Our target is dephospho-CoA kinase from Barnesiella, the enzyme that carries out the last step in making coenzyme A. The site on it is mostly helical, with hydrophobic side chains alongside polar and charged ones, and it takes in some neighbouring loops.

Here is the target sequence: MKRIGITGGIGSGKSVVSNLLRVMGYRVYDTDSEARRLMNTLPQLKAKLCQTFGDDIYAGGTLDRPLLASRVFGHPEQIARLNALVHPAVREDFDRWSQGVRGEFCFVESAILYESHLDRQVDEVWLVTAPESLRIERVQQRSGLSADEVKRRIAAQQGEEERCRQATHVICNDGRESLIATVLSLLNRSR

And here is the starting design, a minibinder of 64 residues: SKREEISERVLKRLIKLWYKNKEDALVLIGEEDRKEGEKVKTPEELEKFFRKIVEEVIEILEQQ

Predicted complex (target, then binder):
């Protein structure tokens, strides 16, 4: 069985590709939602998060994400401490999850595939891209941010050219071409 | 065959996705087909619409 990582920058629409894969009947591990689940359900992780960021982040029974965000926002060292706890838990959970999957393929969706080192646990990487103007428009519609703020966030995701070179396949999600055709072609090549 | 099983699975789930959220289904197809999909009104038209798309895509890919 092949493990395939799906990645892409802000506004690229990587979740659209993941949804299509689920429509086709494939299992896709969504790291964002699963990380949130692990932070609310995994006792060892919760204990470490409390030790690091304070017990009050769970005062309401579940993780107070705005409170946690306020303690790491603008503090690269605190972001690194958070990531050091969360990334290994996600990698371990993905490995366990993938062992329970049957069939030719399973997928993991992550905006931070390389940064979290999940790329080391997959056989192929599919990078979802889109023209910058479309990415800005999509993010503005969802967030209400200005175009300049969106551009700054896109620029902060440096290394897109390097990611294109490292990726096994690149999917352009510009709304012109059929994603069904593209994904079926890639699955056929990956067999 | 796996292709026939995948085709019917994709068709069934595209129809289900359409009833849940039409736009989520439409973003998966090319822009030319999207205009035709916006005119679909009945369950029978919907099945015919997606079946044509799925089968045409699979046929094109087989010619590669």
């Amino acid at each position: 069985m092949k493990r395939i990582g799906i990645t892409g920058g802000i506004g690229s629409g990587k979740s659209v590709v993941s949804n299509l894969l689920r429509v086709m009947g494939y299992r896709v591990y969504d790291t964002d939602s699963e990380a949130r689940r692990l932070m609310n359900t995994l006792p060892q992780l919760k204990a470490k998060l409390c030790q690091t960021f304070g017990d009050d982040i769970y005062a309401g029974g579940t993780l107070d994400r705005p409170l946690l965000a306020s303690r790491v926002f603008g503090h690269p060292e605190q972001i690194a401490r958070l990531n050091a706890l969360v990334h290994p838990a996600v990698r371990e959970d993905f490995d366990r999850w993938s062992q329970g999957v049957r069939g030719e393929f399973c997928f993991v969706e992550s905006a931070i595939l390389y940064e979290s080192h999940l790329d080391r646990q997959v056989d192929e990487v599919w990078l979802v891209t889109a023209p910058e103007s479309l990415r800005i428009e999509r993010v503005q519609q969802r967030s209400g941010l200005s175009a300049d703020e969106v551009k700054r966030r896109i620029a902060a995701q440096q290394g897109e050219e390097e990611r294109c070179r490292q990726a096994t396949h690149v999917i352009c999600n510009d709304g012109r071409e059929s994603l069904i055709a593209t994904v079926l072609s890639l699955l056929n090549r990956s067999r | 065959s796996k292709r026939e099983e995948i085709s019917e699975r994709v068709l069934k789930r595209l129809i289900k996705l359409w009833y849940k959220n039409k736009e989520d289904a439409l973003v998966l197809i090319g822009e030319e087909d999207r205009k035709e999909g916006e005119k679909v009104k009945t369950p029978e038209e919907l099945e015919k619409f997606f079946r044509k798309i799925v089968e045409e895509v699979i046929e094109i890919l087989e010619q590669q």

On the target, keep an eye on the helical residues from V16 to M24, the arginines R138 and R142, the loop from N173 to S178, and the helix from L179 to N188. Every structure and effect here was computed, with no confirmation by experiment. Each mutant was compared with the parent sequence, meaning the best design up to that point.

We begin with E31D, in the binder's third helix, which was predicted to lose affinity for the target. Aspartate kept the negative charge on a shorter side chain. Neither design could be placed reliably on the target, so no contact explained the loss.

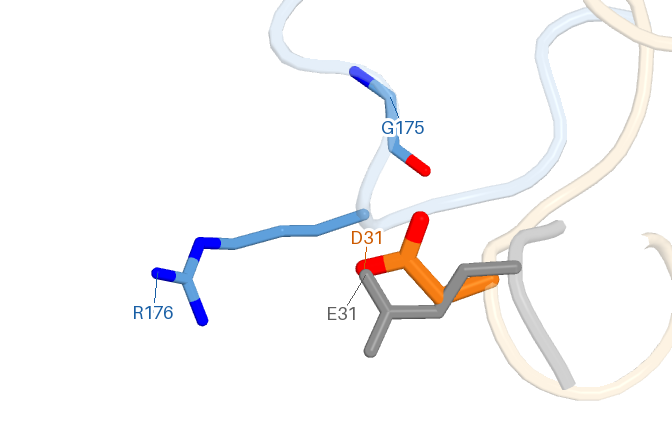
E31D is shown near target G175 and R176, with the old side chain in gray, the new one in orange and the target's residues in blue. The close-ups each come from a single predicted structure, whose polar contacts are dashed; some don't hold up in repeat predictions, and the text doesn't count them.

G30E, in a binder loop, destabilized the modelled complex. Glycine allows backbone shapes that glutamate adopts less easily, which may have mattered, but the binding geometry was uncertain both before and after.

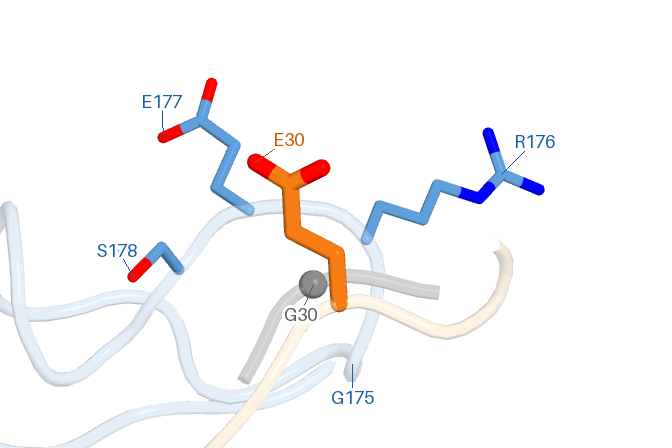
G30E is shown with target G175, R176, E177 and S178.

For the double mutant L28K and E31A, predicted binding deteriorated. It put a charge on the binder's second helix and removed one from the third. With still no trustworthy arrangement to inspect, neither mutation could be singled out, and the starting design remained the parent sequence.

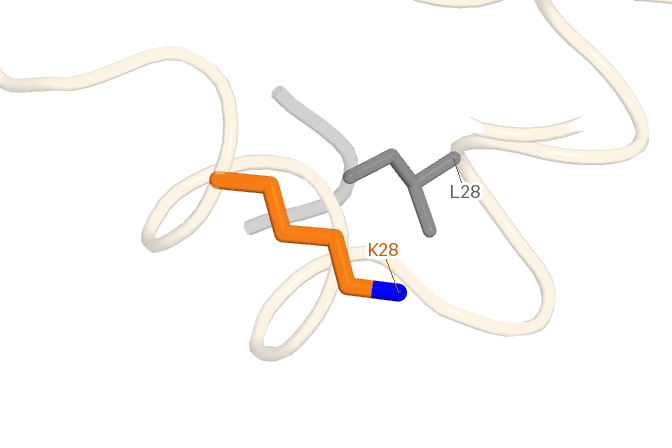
L28K is shown with the old binder laid onto the new pose, and no target residue is near enough to be drawn.

The V27M variant, altered in the second helix, was predicted to gain affinity. The binder now took up a well-defined position, with its M27 resting against target V16, R138 and N173. Methionine is longer and more flexible than valine, so it plausibly reached a surface that valine could not, and it is also better suited to a helix. V27M was carried forward into the parent sequence.

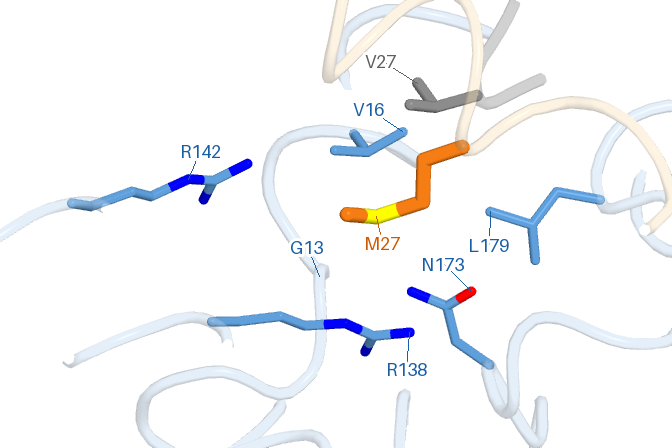
V27M is shown among target G13, V16, R138, R142, N173 and L179.

The computed outcome of L14M, in the first helix, was a less stable complex. Binder L14 had lain against target V23, and with methionine there the binder's placement became uncertain again. The flexible, unbranched side chain may have supported this contact less firmly than leucine did.

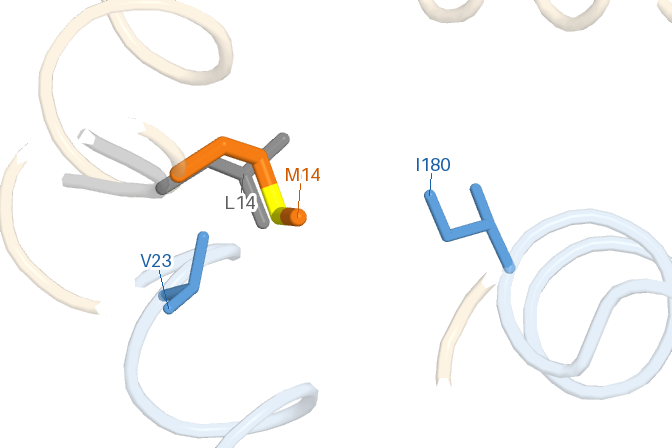
L14M is shown beside target V23 and I180.

With D24S and R34N together, binding was expected to weaken. In the parent sequence, D24 on the second helix touched target V16 and formed a salt bridge with target R142, while R34 on the third helix hydrogen-bonded to the backbone of target G175. The mutant had no dependable docking geometry. Both replacements were shorter and uncharged, so either could have cost a polar anchor, but their effects were not separated.

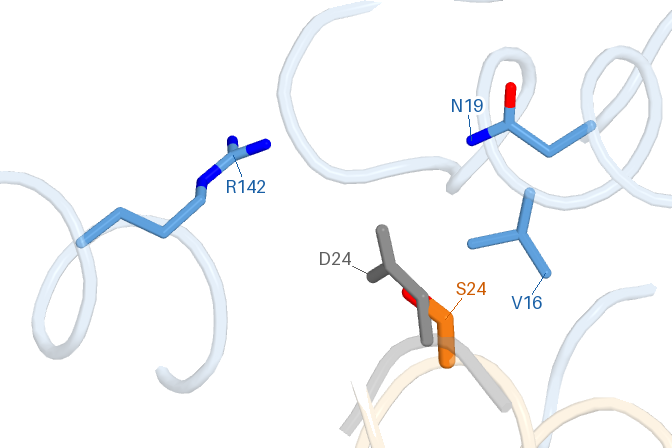
D24S is shown with target V16, N19 and R142.

Back on the first helix, the L17Q variant lost predicted affinity. Binder L17 had only grazed target N19, yet with glutamine the complex could no longer be modelled with confidence. So light a contact hardly explained the result, though a nonpolar side chain here may have helped hold the binder's own helices together.

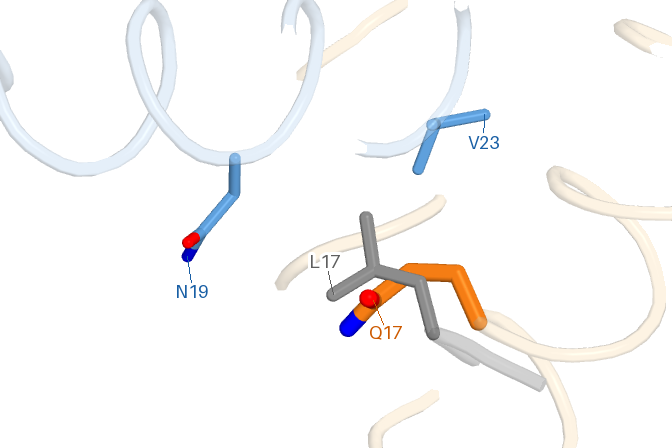
L17Q is shown next to target N19 and V23.

L61I, in the fourth helix, left the stability of the modelled complex about unchanged. Leucine and isoleucine both sat against target L184 and S185, which suggested that this surface was indifferent to where the side chain branched. The parent sequence kept its leucine.

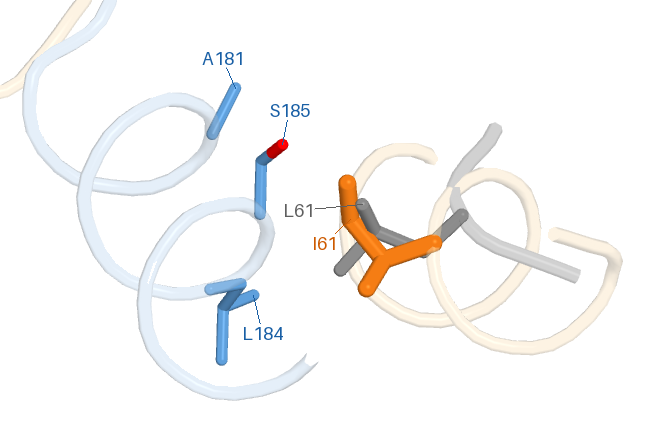
L61I is shown with target A181, L184 and S185.

For V57M, also in the fourth helix, predicted binding improved greatly. Valine had contacted target I180, A181 and L184, and methionine kept I180 and L184 while binder I60 took over A181. Farther away, binder L17 settled against target N19, and binder E31 met target R176. Since methionine itself added no new partner, the gain may have come from better seating of the whole binder. V57M joined V27M in the parent sequence.

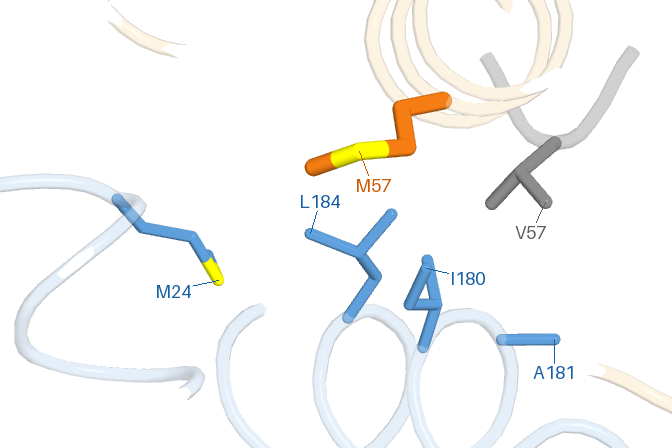
V57M is shown among target M24, I180, A181 and L184.

The variant combining V10L and I29L was predicted to gain affinity. On the first helix, V10 had just brushed target V23, whereas the longer leucine packed against both V23 and M24. Binder position 29, in a loop, stayed in faint contact with target E177, S178 and I180. Elsewhere, binder L61 reached target M24 and the backbone of binder I60 gained a hydrogen bond to target N188, while binder Q64 lost its bond to the backbone of target L184. Better hydrophobic coverage was a plausible explanation, although neither mutation was tested alone. Both entered the parent sequence.

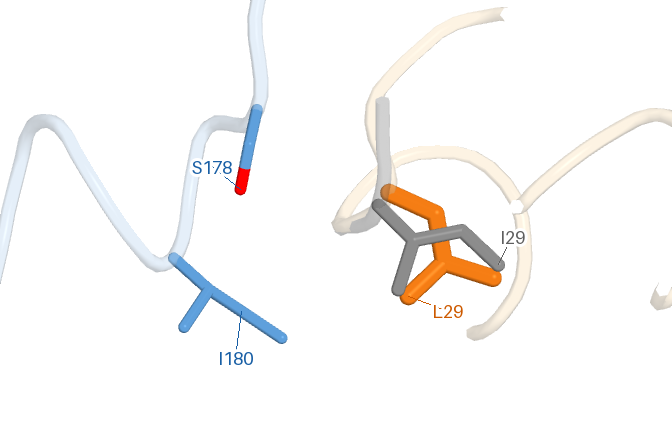
I29L is shown near target S178 and I180.

L61Y made little difference to the computed stability of the complex. Leucine had rested on target M24 and L184, while tyrosine only skimmed target R191. Target M24 also lost binder L10 but gained binder M57, and the hydrogen bond from binder I60 to target N188 disappeared. The contacts did not fully explain why this cost so little, and the mutation was not kept.

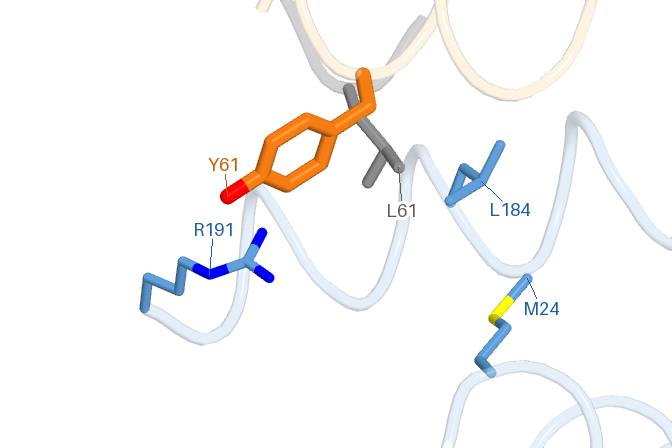
L61Y is shown with target M24, L184 and R191.

For R13E with L14F, both on the first helix, predicted binding stayed about the same. Glutamate still touched target V23 but lacked arginine's hydrogen bond to its backbone, while phenylalanine reached beyond target V23 to L20 and I180. Other contacts shifted both ways, with binder L28 gaining target L179, for instance, and binder I60 losing target A181. Added packing may have offset the losses, and the parent sequence stood.

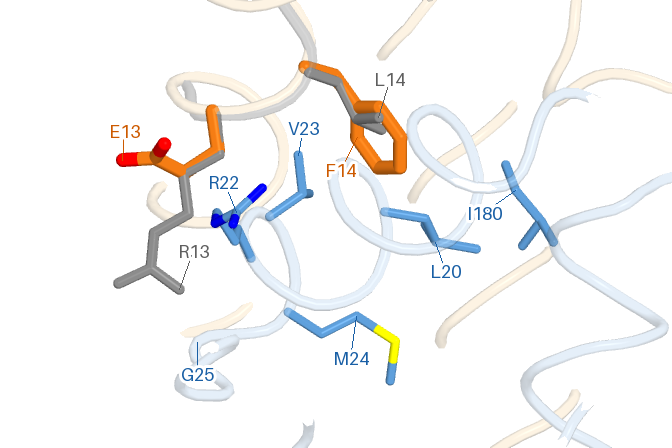
R13E and L14F are shown with target L20, R22, V23, M24, G25 and I180.

The mutant carrying L17M and Q64R was expected to keep roughly the affinity of the parent sequence. Methionine lay against target N19 as leucine had, and arginine, at the binder's C-terminus, met target N188 as glutamine had. The partners were the same, and neither mutation was adopted.

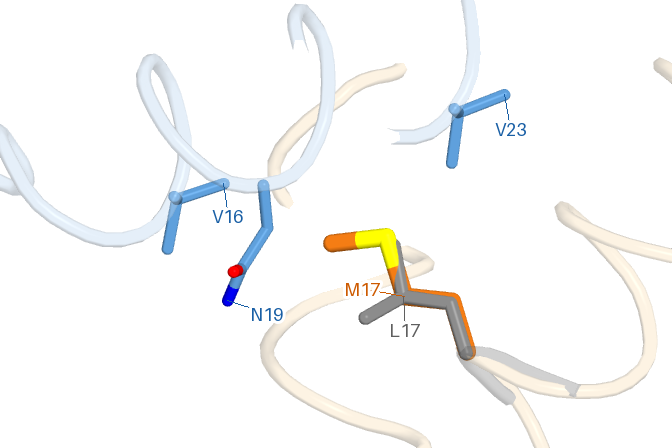
L17M is shown beside target V16, N19 and V23.

L17F left the modelled complex about as stable as before. The ring kept the contact with target N19 and added target V23, without displacing the parent sequence. Taken with the glutamine and methionine mutants, this suggested that binder position 17 needed hydrophobic character more than a particular shape.

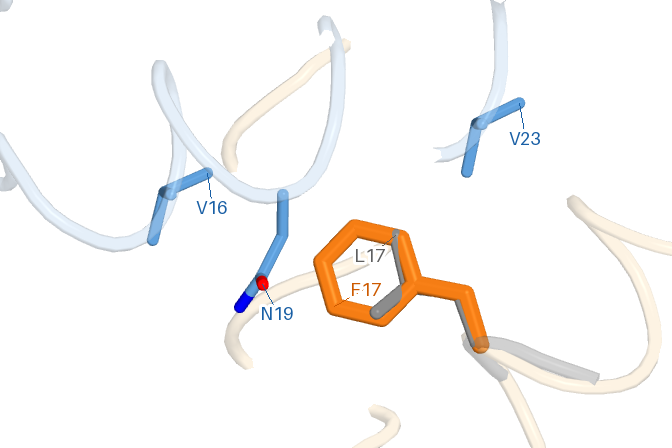
L17F is shown with target V16, N19 and V23.

For Q64R on its own, predicted binding persisted essentially unchanged. Arginine retained target N188 and reached target R191, which brought like charges close together. Repulsion may have cancelled the extra packing, or the end of the chain may simply have contributed little.

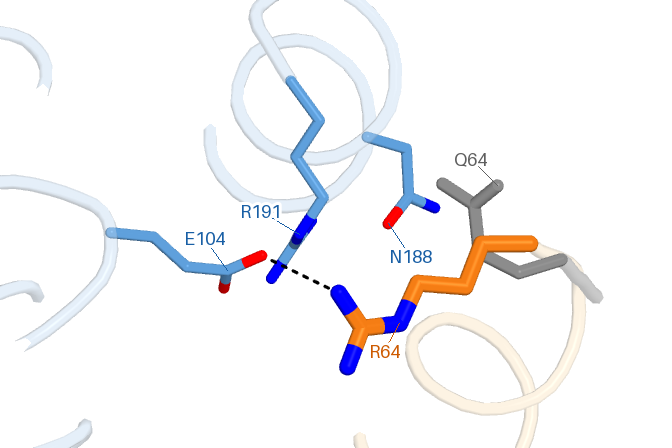
Q64R is shown near target E104, N188 and R191.

The Q64L variant was predicted to hold about the same affinity as the parent sequence. Leucine touched target L184 as well as N188, but binder M57 came away from L184, binder L10 left target M24, and binder I60 lost its hydrogen bond to target N188. This looked like a trade of contacts, and glutamine stayed.

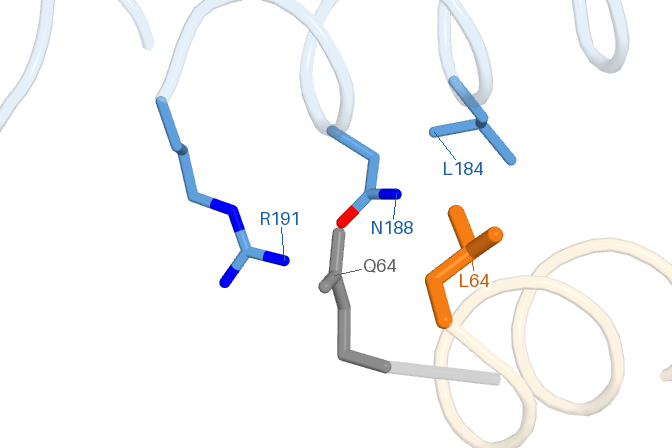
Q64L is shown with target L184, N188 and R191.

L28K, this time alone, severely destabilized the modelled complex. Binder L28 had nestled among target V16, L20 and I180, with its backbone hydrogen-bonded to the backbones of target L179 and I180. With lysine, the binder had no reliable placement. Burying a charge in that hydrophobic patch would be costly and could have disrupted the backbone pairing too, so the mutation was rejected.

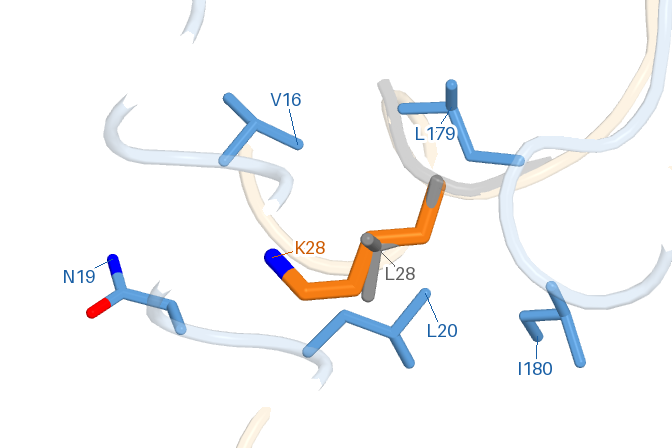
L28K is shown among target V16, N19, L20, L179 and I180.

The best design overall therefore carried V10L, V27M, I29L and V57M. It was predicted to bind far better than the starting design, through a confidently modelled interface.

Here is its sequence: SKREEISERLLKRLIKLWYKNKEDALMLLGEEDRKEGEKVKTPEELEKFFRKIVEEMIEILEQQ

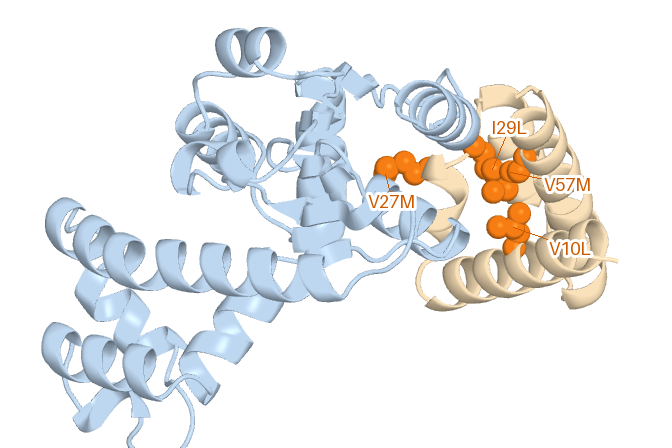
The whole final complex is shown with the target in pale blue, the binder in pale orange and the side chains that differ from the start as orange spheres.

So what did this target want from a binder? The predictions favored a hydrophobic centre, with leucine at binder position 28 against target V16, L20 and I180, and its backbone paired with target L179 and I180. They preferred methionine to valine both at binder position 27, facing target V16, R138 and N173, and at 57, facing target I180 and L184. Along the binder's first helix, they favored leucines at 10 and 14 over target V23, the former tested only together with leucine at 29, and a nonpolar residue at 17.

Around that centre, the favored design kept binder D24 paired with target R142 and binder R34 bonded to the backbone of target G175. Binder positions 61 and 64 tolerated varied side chains without benefit. What the predictions argued against, above all, was lysine at binder position 28, and also glutamine at 17, methionine at 14, and replacing D24 and R34 together with shorter, neutral residues.